Substitutions in a nanobody designed against the ribonuclease VapC

The target is VapC, a bacterial ribonuclease of a family known as the toxins of toxin–antitoxin systems. The binder is a nanobody (VHH) of 117 residues.

Target sequence: MCKRREEGPEKVILVDTDVLIWVLRGREDIVRRFEEALEEKEGFVFITPVQEAEIFAGARKGEESLINSFLSSLKNIPIDSESGSRAGEYLAKYGKSHGTTLADAFVAAVASVNGLKLWTLNRKHFPMLKREDFFS

Starting nanobody sequence: QVQLQESGGGLVEAGGSLRLSCLGSGLTRMIYEYGWFRQAPGKEREFVASIDVNSGSTNYADSVKGRFTISRDNAKNTVYLQMSSLKPEDTAVYYCAGELFTPRTVWGQGTQVTVSS

Structure prediction before any mutation:
């Protein structure tokens, strides 16, 4: 019987809005890393409705087709009741002390509930996550 | 990596038809729009037709409207240019282009179309 290797979810990542914006702006190091993630045979690149909302809120005139195609290339994880409760706990604990927004709390909650590594350029907004919970 | 390869060019008599194909390979899901362009000797590359991946919406240069049709077969990762009622002035190297949301344009190597009178 083949045992499954004990590996973290390096192939399955949740991507924060700041990274997604840099992909759309063509920053070479981030684009290369993003393309590598998309090419992983069993890898998946996830977002939540939070990132979708933030991307559309910042959309420039005429970018709708480009943004729709970009977001369609990603998997979107619905926010459920468990993620909502977890986000509430995070916001209560870290909202004042670390400036954790409701949006950040939801992103962290989805990552935690689903066992995903979070790719962000702003780790200070995610005090509820440990170093190993981030995608490097 | 995204690559595009054109095929289907050749010599054809005026009034004839050709279908060009553009086969995409690699990470083609990053392409949000395909286009056909052409370049005649001594001229600048000019737009011919485009198709939006998500909506299927098409655009054409005035010089080819009613004669050329762009289409896409998603299952085959292939974009086509059906050319009809060809004229000697359609003689050019035809290029396929893909617009990526990372953002950059990927070009094929081109395929020669020659229309004899």
């Amino acid at each position: 019987m083949c045992k499954r290797r004990e590996e973290g979810p390096e192939k399955v990542i949740l991507v924060d809005t700041d990274v997604l914006i840099w992909v759309l702006r063509g920053r070479e190091d981030i684009v290369r890393r993003f393309e590598e993630a998309l090419e992983e045979k069993e890898g998946f690149v996830f977002i939540t409705p939070v990132q979708e909302a933030e991307i559309f809120a910042g959309a420039r005139k005429g970018e709708e087709s480009l943004i729709n195609s970009f977001l369609s290339s990603l998997k979107n994880i619905p926010i459920d009741s468990e993620s909502g409760s977890r986000a509430g706990e995070y916001l209560a604990k870290y909202g004042k002390s670390h400036g954790t927004t409701l949006a950040d709390a939801f992103v962290a909650a989805v990552a935690s509930v689903n066992g995903l590594k979070l790719w962000t350029l702003n780790r200070k907004h995610f005090p509820m996550l440990k170093r190993e919970d981030f995608f490097s | 990596q995204v690559q595009l390869q054109e095929s289907g060019g050749g010599l054809v008599e005026a009034g004839g038809s050709l279908r060009l194909s553009c086969l995409g390979s690699g990470l083609t899901r990053m392409i949000y729009e395909y286009g056909w362009f052409r370049q005649a000797p001594g001229k600048e590359r000019e737009f011919v037709a485009s198709i939006d991946v998500n909506s299927g919406s098409t655009n054409y240069a005035d010089s080819v409207k009613g004669r050329f049709t762009i289409s896409r077969d998603n299952a085959k990762n292939t974009v086509y240019l059906q050319m009809s009622s060809l004229k000697p002035e359609d003689t050019a190297v035809y290029y396929c282009a893909g617009e990526l949301f990372t953002p950059r344009t990927v070009w094929g190597q081109g395929t020669q179309v020659t229309v004899s009178s």

The site is mostly helical. It combines hydrophobic residues (V23, L24, V31, F34, L38, L66, F70) with charged ones (R25, E35, E39), neutral polar ones (S65, N68, S69, S72, S73) and the loop residue G26. Residues are numbered sequentially along each chain, not by an antibody scheme, and all substitutions are in the nanobody. Every structure and effect described here comes from computational prediction, not from measurement.

1. The L27→F mutant, altered in CDR1, is expected to be a much weaker binder than the starting design. The original leucine rests against the target's E35, L38 and E39, whereas the mutant cannot be placed reliably on the target. A rigid aromatic ring may be too bulky for this space.

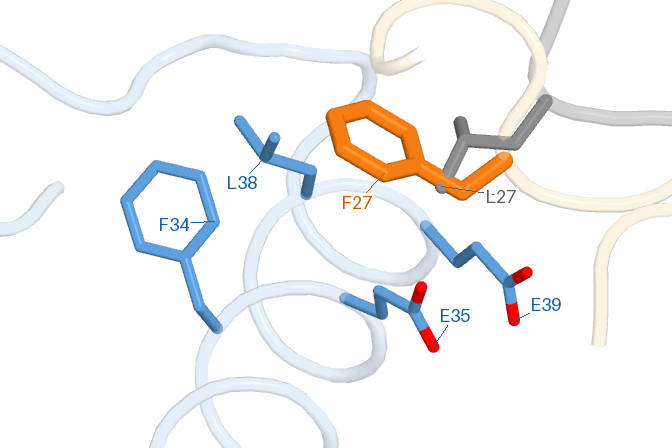
L27→F near the target's F34, E35, L38 and E39, with the old side chain gray, the new one orange and target residues blue. The close-ups each come from a single predicted structure, whose polar contacts are dashed; a bond that most other predictions lack is treated as absent in the text.

2. L27→P is expected to reduce affinity relative to the starting design. The binding mode becomes uncertain. Proline constrains the backbone and is probably too short to reproduce leucine's contacts with the target's E35, L38 and E39.

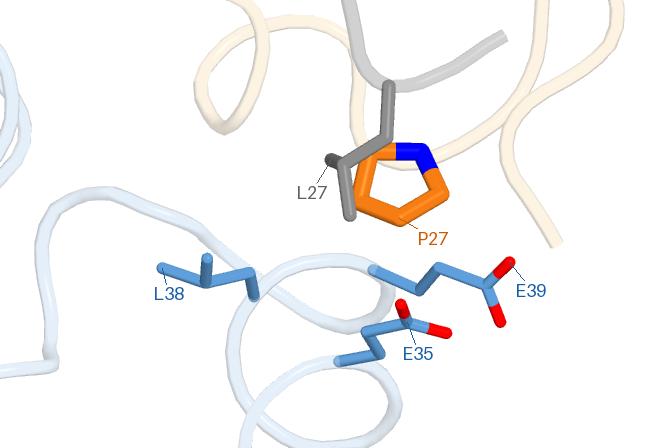
L27→P beside the target's E35, L38 and E39.

3. With T102→H in CDR3, the nanobody is predicted to bind far worse than the starting design. Threonine lies against the target's V31, and no dependable complex emerges with histidine. The larger polar ring may fit poorly against that small hydrophobic side chain.

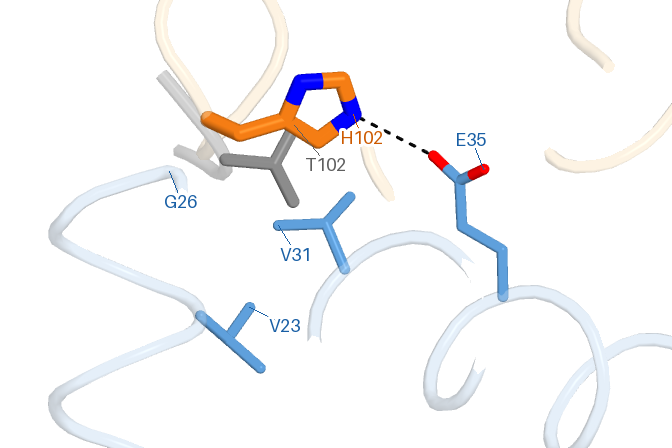
T102→H with the target's V23, G26, V31 and E35.

4. The mutant combining L27→M and P103→K underperforms the starting design in silico by a wide margin. Its position on the target is unresolved. Flexible methionine replaces the branched leucine beside the target's L38, while lysine replaces a CDR3 proline that touches the target's G26 and may stiffen its own loop. Either substitution could be responsible.

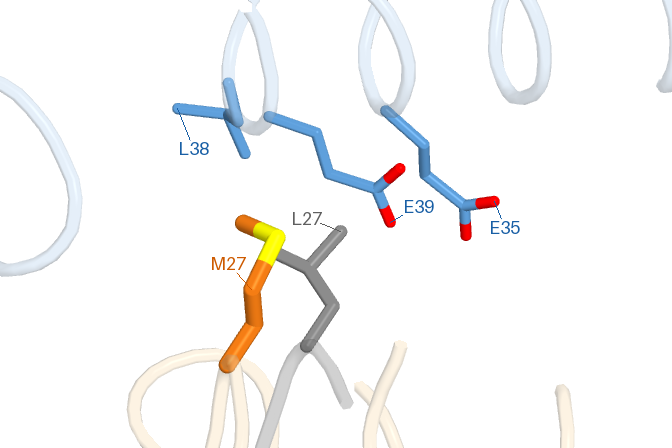
L27→M beside the target's E35, L38 and E39.

5. Together, Y32→M, T102→L and P103→H are expected to reduce affinity sharply from the starting level. The original CDR1 tyrosine and CDR3 threonine and proline meet the target's L66, V31 and G26, respectively. With all three replaced, no trustworthy arrangement is found, and their contributions cannot be separated.

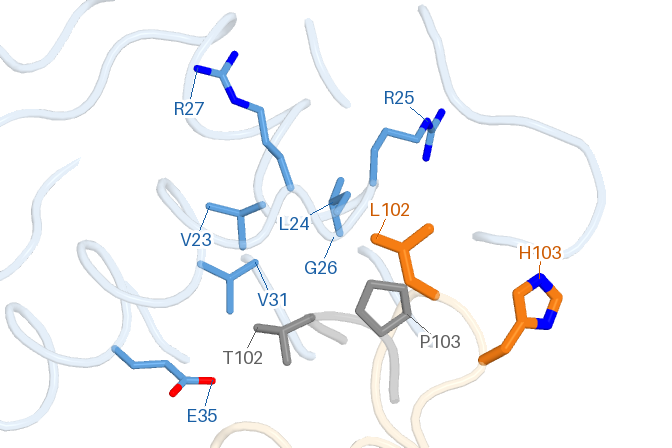
T102→L and P103→H, laid onto the earlier design's pose, near target residues including V23, G26, V31 and E35.

6. E99→Q in CDR3 is predicted to leave binding about the same. Neither residue touches the target consistently, which may explain why removing the charge matters little. The starting design remains the best design so far.

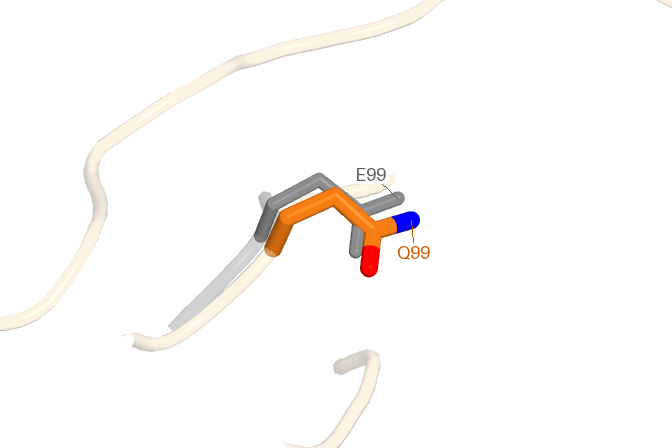
E99→Q, with no target residue close enough to be drawn.

7. Pairing N54→Y with R104→L gives what is expected to be a much weaker binder than the starting design. The CDR2 asparagine hydrogen-bonds to the target's S69, and the CDR3 arginine forms a salt bridge with its E35. The mutant has no well-defined placement. Leucine cannot pair with a carboxylate, a plausible cost, although this mutant does not isolate it.

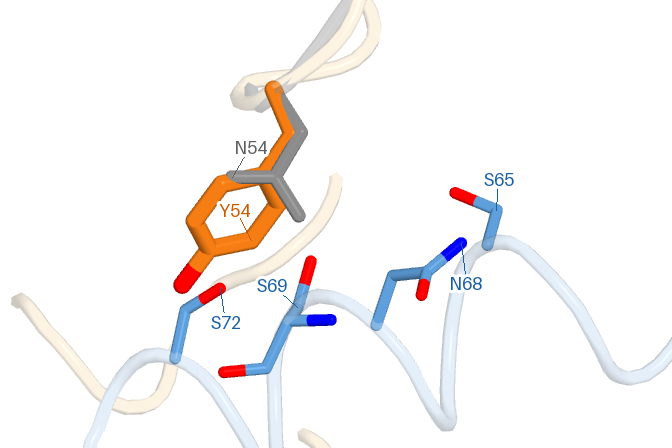
N54→Y, laid onto the earlier design's pose, with the target's S65, N68, S69 and S72.

8. L27→G is predicted to bind far worse than the starting design. Glycine offers the target's E35, L38 and E39 no side chain, and the complex is no longer modelled with confidence. Since both larger and smaller replacements fare poorly, leucine's particular size and shape appear to matter.

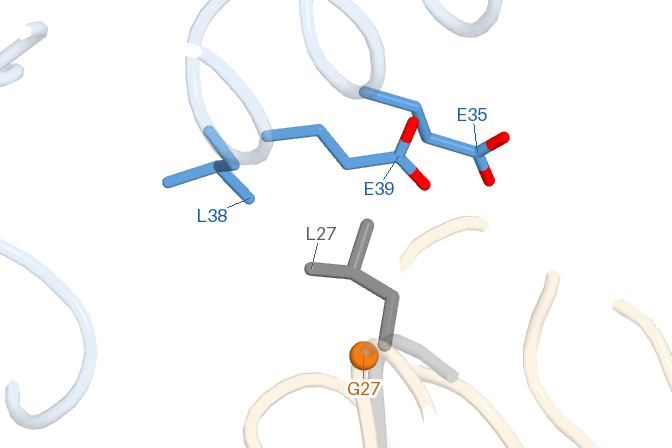
L27→G with the target's E35, L38 and E39.

9. The mutant carrying Y32→R and F101→N falls far below the starting design in silico. The binder's Y32 covers the target's L66, and F101 in CDR3 lies among the target's F34, L66, S69, F70 and S73. The mutant's orientation is uncertain, plausibly because charged and polar side chains replace two aromatic rings on a largely hydrophobic patch.

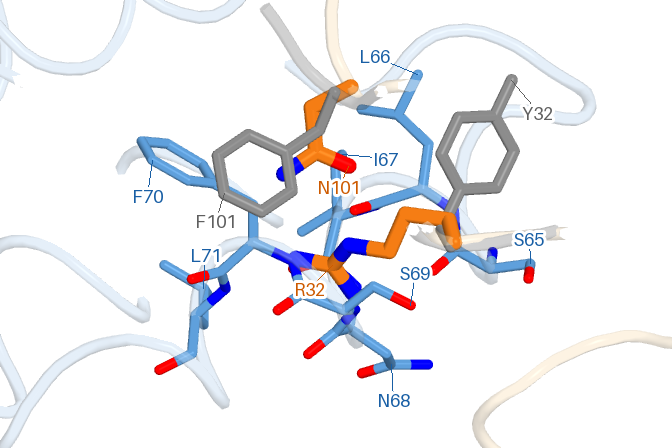
F101→N and Y32→R, laid onto the earlier design's pose, near target residues including L66, S69 and F70.

10. A large loss of affinity relative to the starting design is also expected from Y32→R with P103→G. The original contacts are with the target's L66 and G26, and the mutant yields no reliable complex. Arginine may be a poor partner for leucine, and glycine may loosen CDR3, but neither is tested alone.

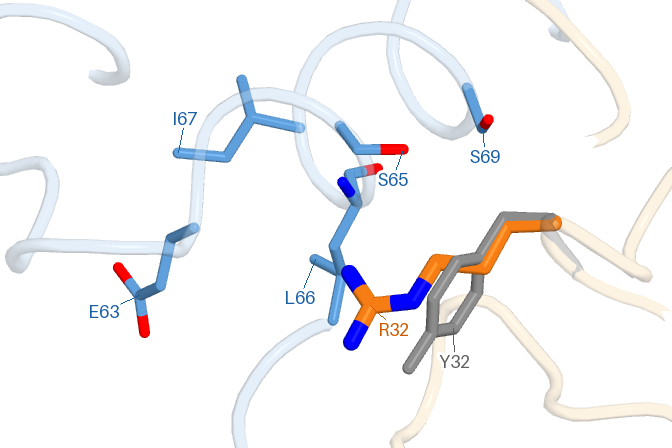
Y32→R, laid onto the earlier design's pose, with the target's E63, S65, L66, I67 and S69.

11. The combination of N54→Y, E99→Q and F101→Y outperforms the starting design in silico. The binder's Y54 gives up the hydrogen bond to the target's S69 and rests against S65 and N68, while Q99 still makes no steady contact. Y101 retains phenylalanine's contacts, reaches the target's V23 and hydrogen-bonds to S73. Tyrosine seems suited to a hydrophobic patch edged by serines, though the gain belongs to the set. Y54 can evidently be accommodated, which casts suspicion on R104→L in mutant 7. All three substitutions are carried forward.

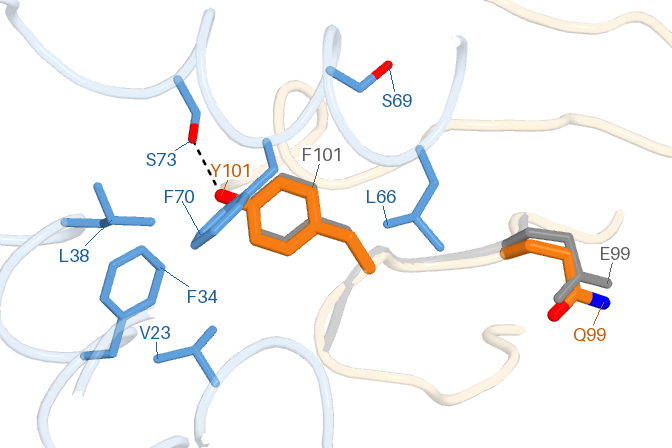
F101→Y and E99→Q with target residues including V23, F34, L66, F70 and S73.

12. M30→I in CDR1 is expected to enhance affinity over the best design so far, mutant 11. Methionine touches the target's E35 and L38, whereas isoleucine touches only E35, and the binder's T102 gains a contact with E35 as well. The shorter, branched side chain may let the loops settle more closely around this glutamate. The substitution is kept.

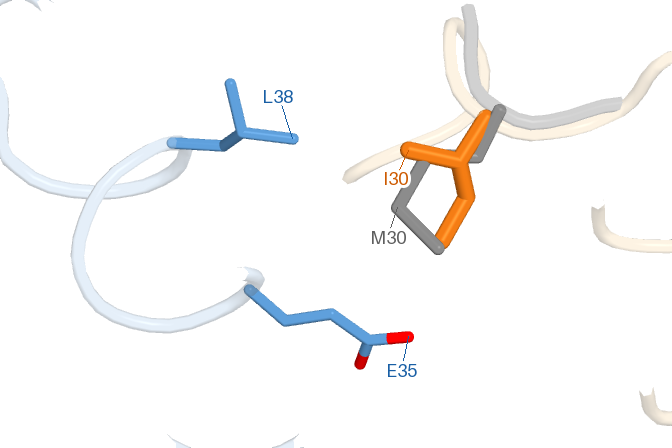
M30→I beside the target's E35 and L38.

13. The reversion Y101→F is predicted to bind worse than mutant 12, the best design so far. Phenylalanine still meets the target's F70 and S73 and picks up L66, which tyrosine no longer touches in mutant 12. However, it loses V23, F34, S69 and the hydrogen bond to S73. This single substitution suggests that the hydroxyl helps to seat the ring, and tyrosine is retained.

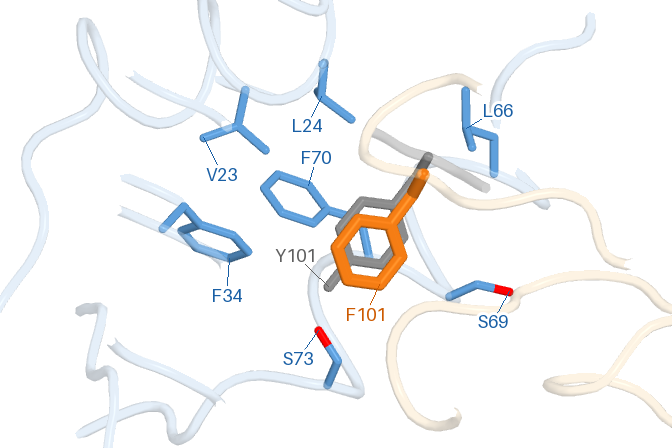
Y101→F among target residues including V23, F34, L66, F70 and S73.

14. D52→R in CDR2 is expected to make a far weaker binder than mutant 12. Aspartate hydrogen-bonds to the target's S65, while the arginine mutant cannot be positioned with confidence. A long, positive side chain probably cannot reproduce this short-range interaction.

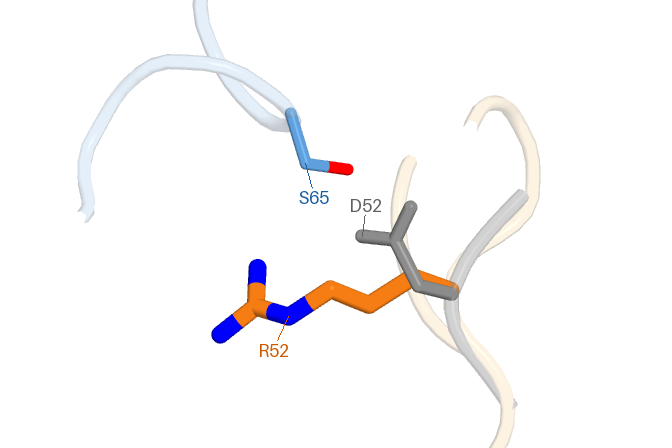
D52→R, laid onto the earlier design's pose, beside the target's S65.

15. With R29→Y and Y32→H, both in CDR1, the nanobody greatly underperforms mutant 12 in silico. The arginine lies against the target's L38 and hydrogen-bonds to its backbone, and the original tyrosine covers L66. How the mutant would sit is unclear. Lost reach at position 29 or a smaller, more polar ring at 32 could each contribute.

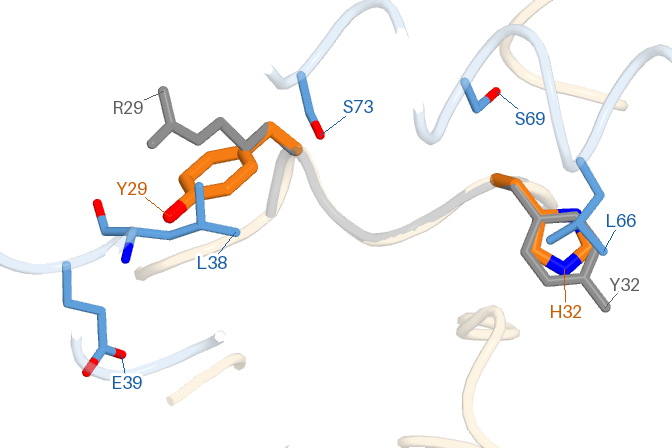
R29→Y and Y32→H, laid onto the earlier design's pose, with the target's L38, E39, L66, S69 and S73.

16. R29→K together with E33→K, both in CDR1, is predicted to bind better than mutant 12. Position 29 moves from the target's L38 to S73, where lysine makes contact and hydrogen-bonds to the backbone. Position 33 has no lasting contact before or after. The added positive charge might complement the acidic part of the site, but the contacts do not show which substitution helps. Both are carried forward.

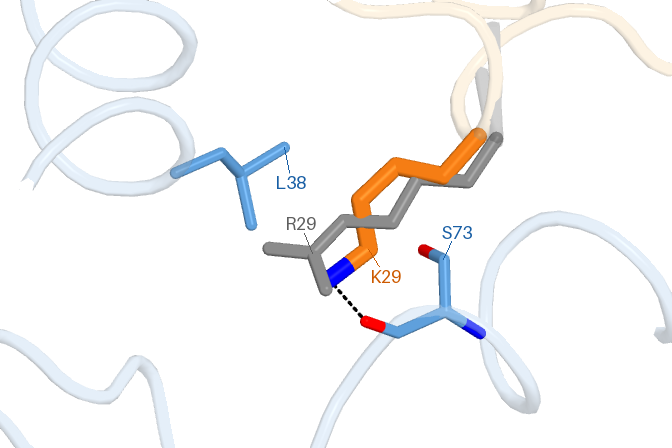
R29→K with the target's L38 and S73.

17. S55→Q in CDR2 is expected to leave affinity essentially unchanged from mutant 16. Serine has no steady contact, whereas glutamine reaches the target's S65, but the binder's D52 loses its hydrogen bond to that same residue. The two effects may cancel, and the substitution is not kept.

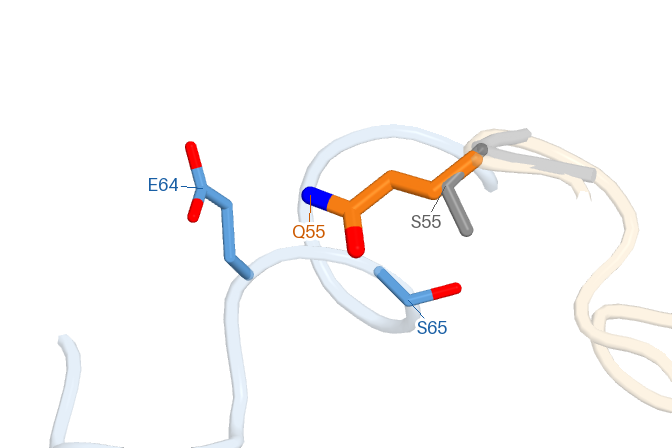
S55→Q near the target's E64 and S65.

The best design overall is mutant 16, which carries R29→K, M30→I, E33→K, N54→Y, E99→Q and F101→Y. Its interface is modelled with confidence, and it is predicted to bind far better than the starting design.

Final nanobody sequence: QVQLQESGGGLVEAGGSLRLSCLGSGLTKIIYKYGWFRQAPGKEREFVASIDVYSGSTNYADSVKGRFTISRDNAKNTVYLQMSSLKPEDTAVYYCAGQLYTPRTVWGQGTQVTVSS

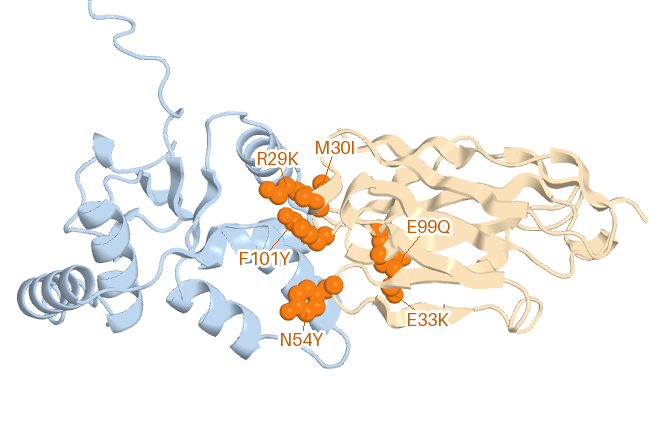
The whole final complex, with the target pale blue, the binder pale orange and side chains that differ from the start as orange spheres.

Against this target, the predictions favor a tyrosine at binder position 101, with its ring among the target's V23, F34 and F70 and a hydrogen bond to S73. Around the target's E35, they favor leucine at 27, a compact isoleucine at 30 and a small threonine at 102, which in the final design hydrogen-bonds to the glutamate. They also favor a short hydrogen-bond acceptor, D52, facing the target's S65.

Other features are supported only by combined substitutions. The binder's R104 forms the salt bridge to E35, Y32 covers L66, P103 lies against the target's L24, R25 and G26, Y54 meets N68, and K29 reaches the backbone of S73. The predictions argue against phenylalanine, proline or glycine at 27, histidine at 102, arginine at 52 and removal of the hydroxyl at 101. Replacing Y32, P103 or R104 also calls for caution, since every mutant that does so is predicted to bind far worse.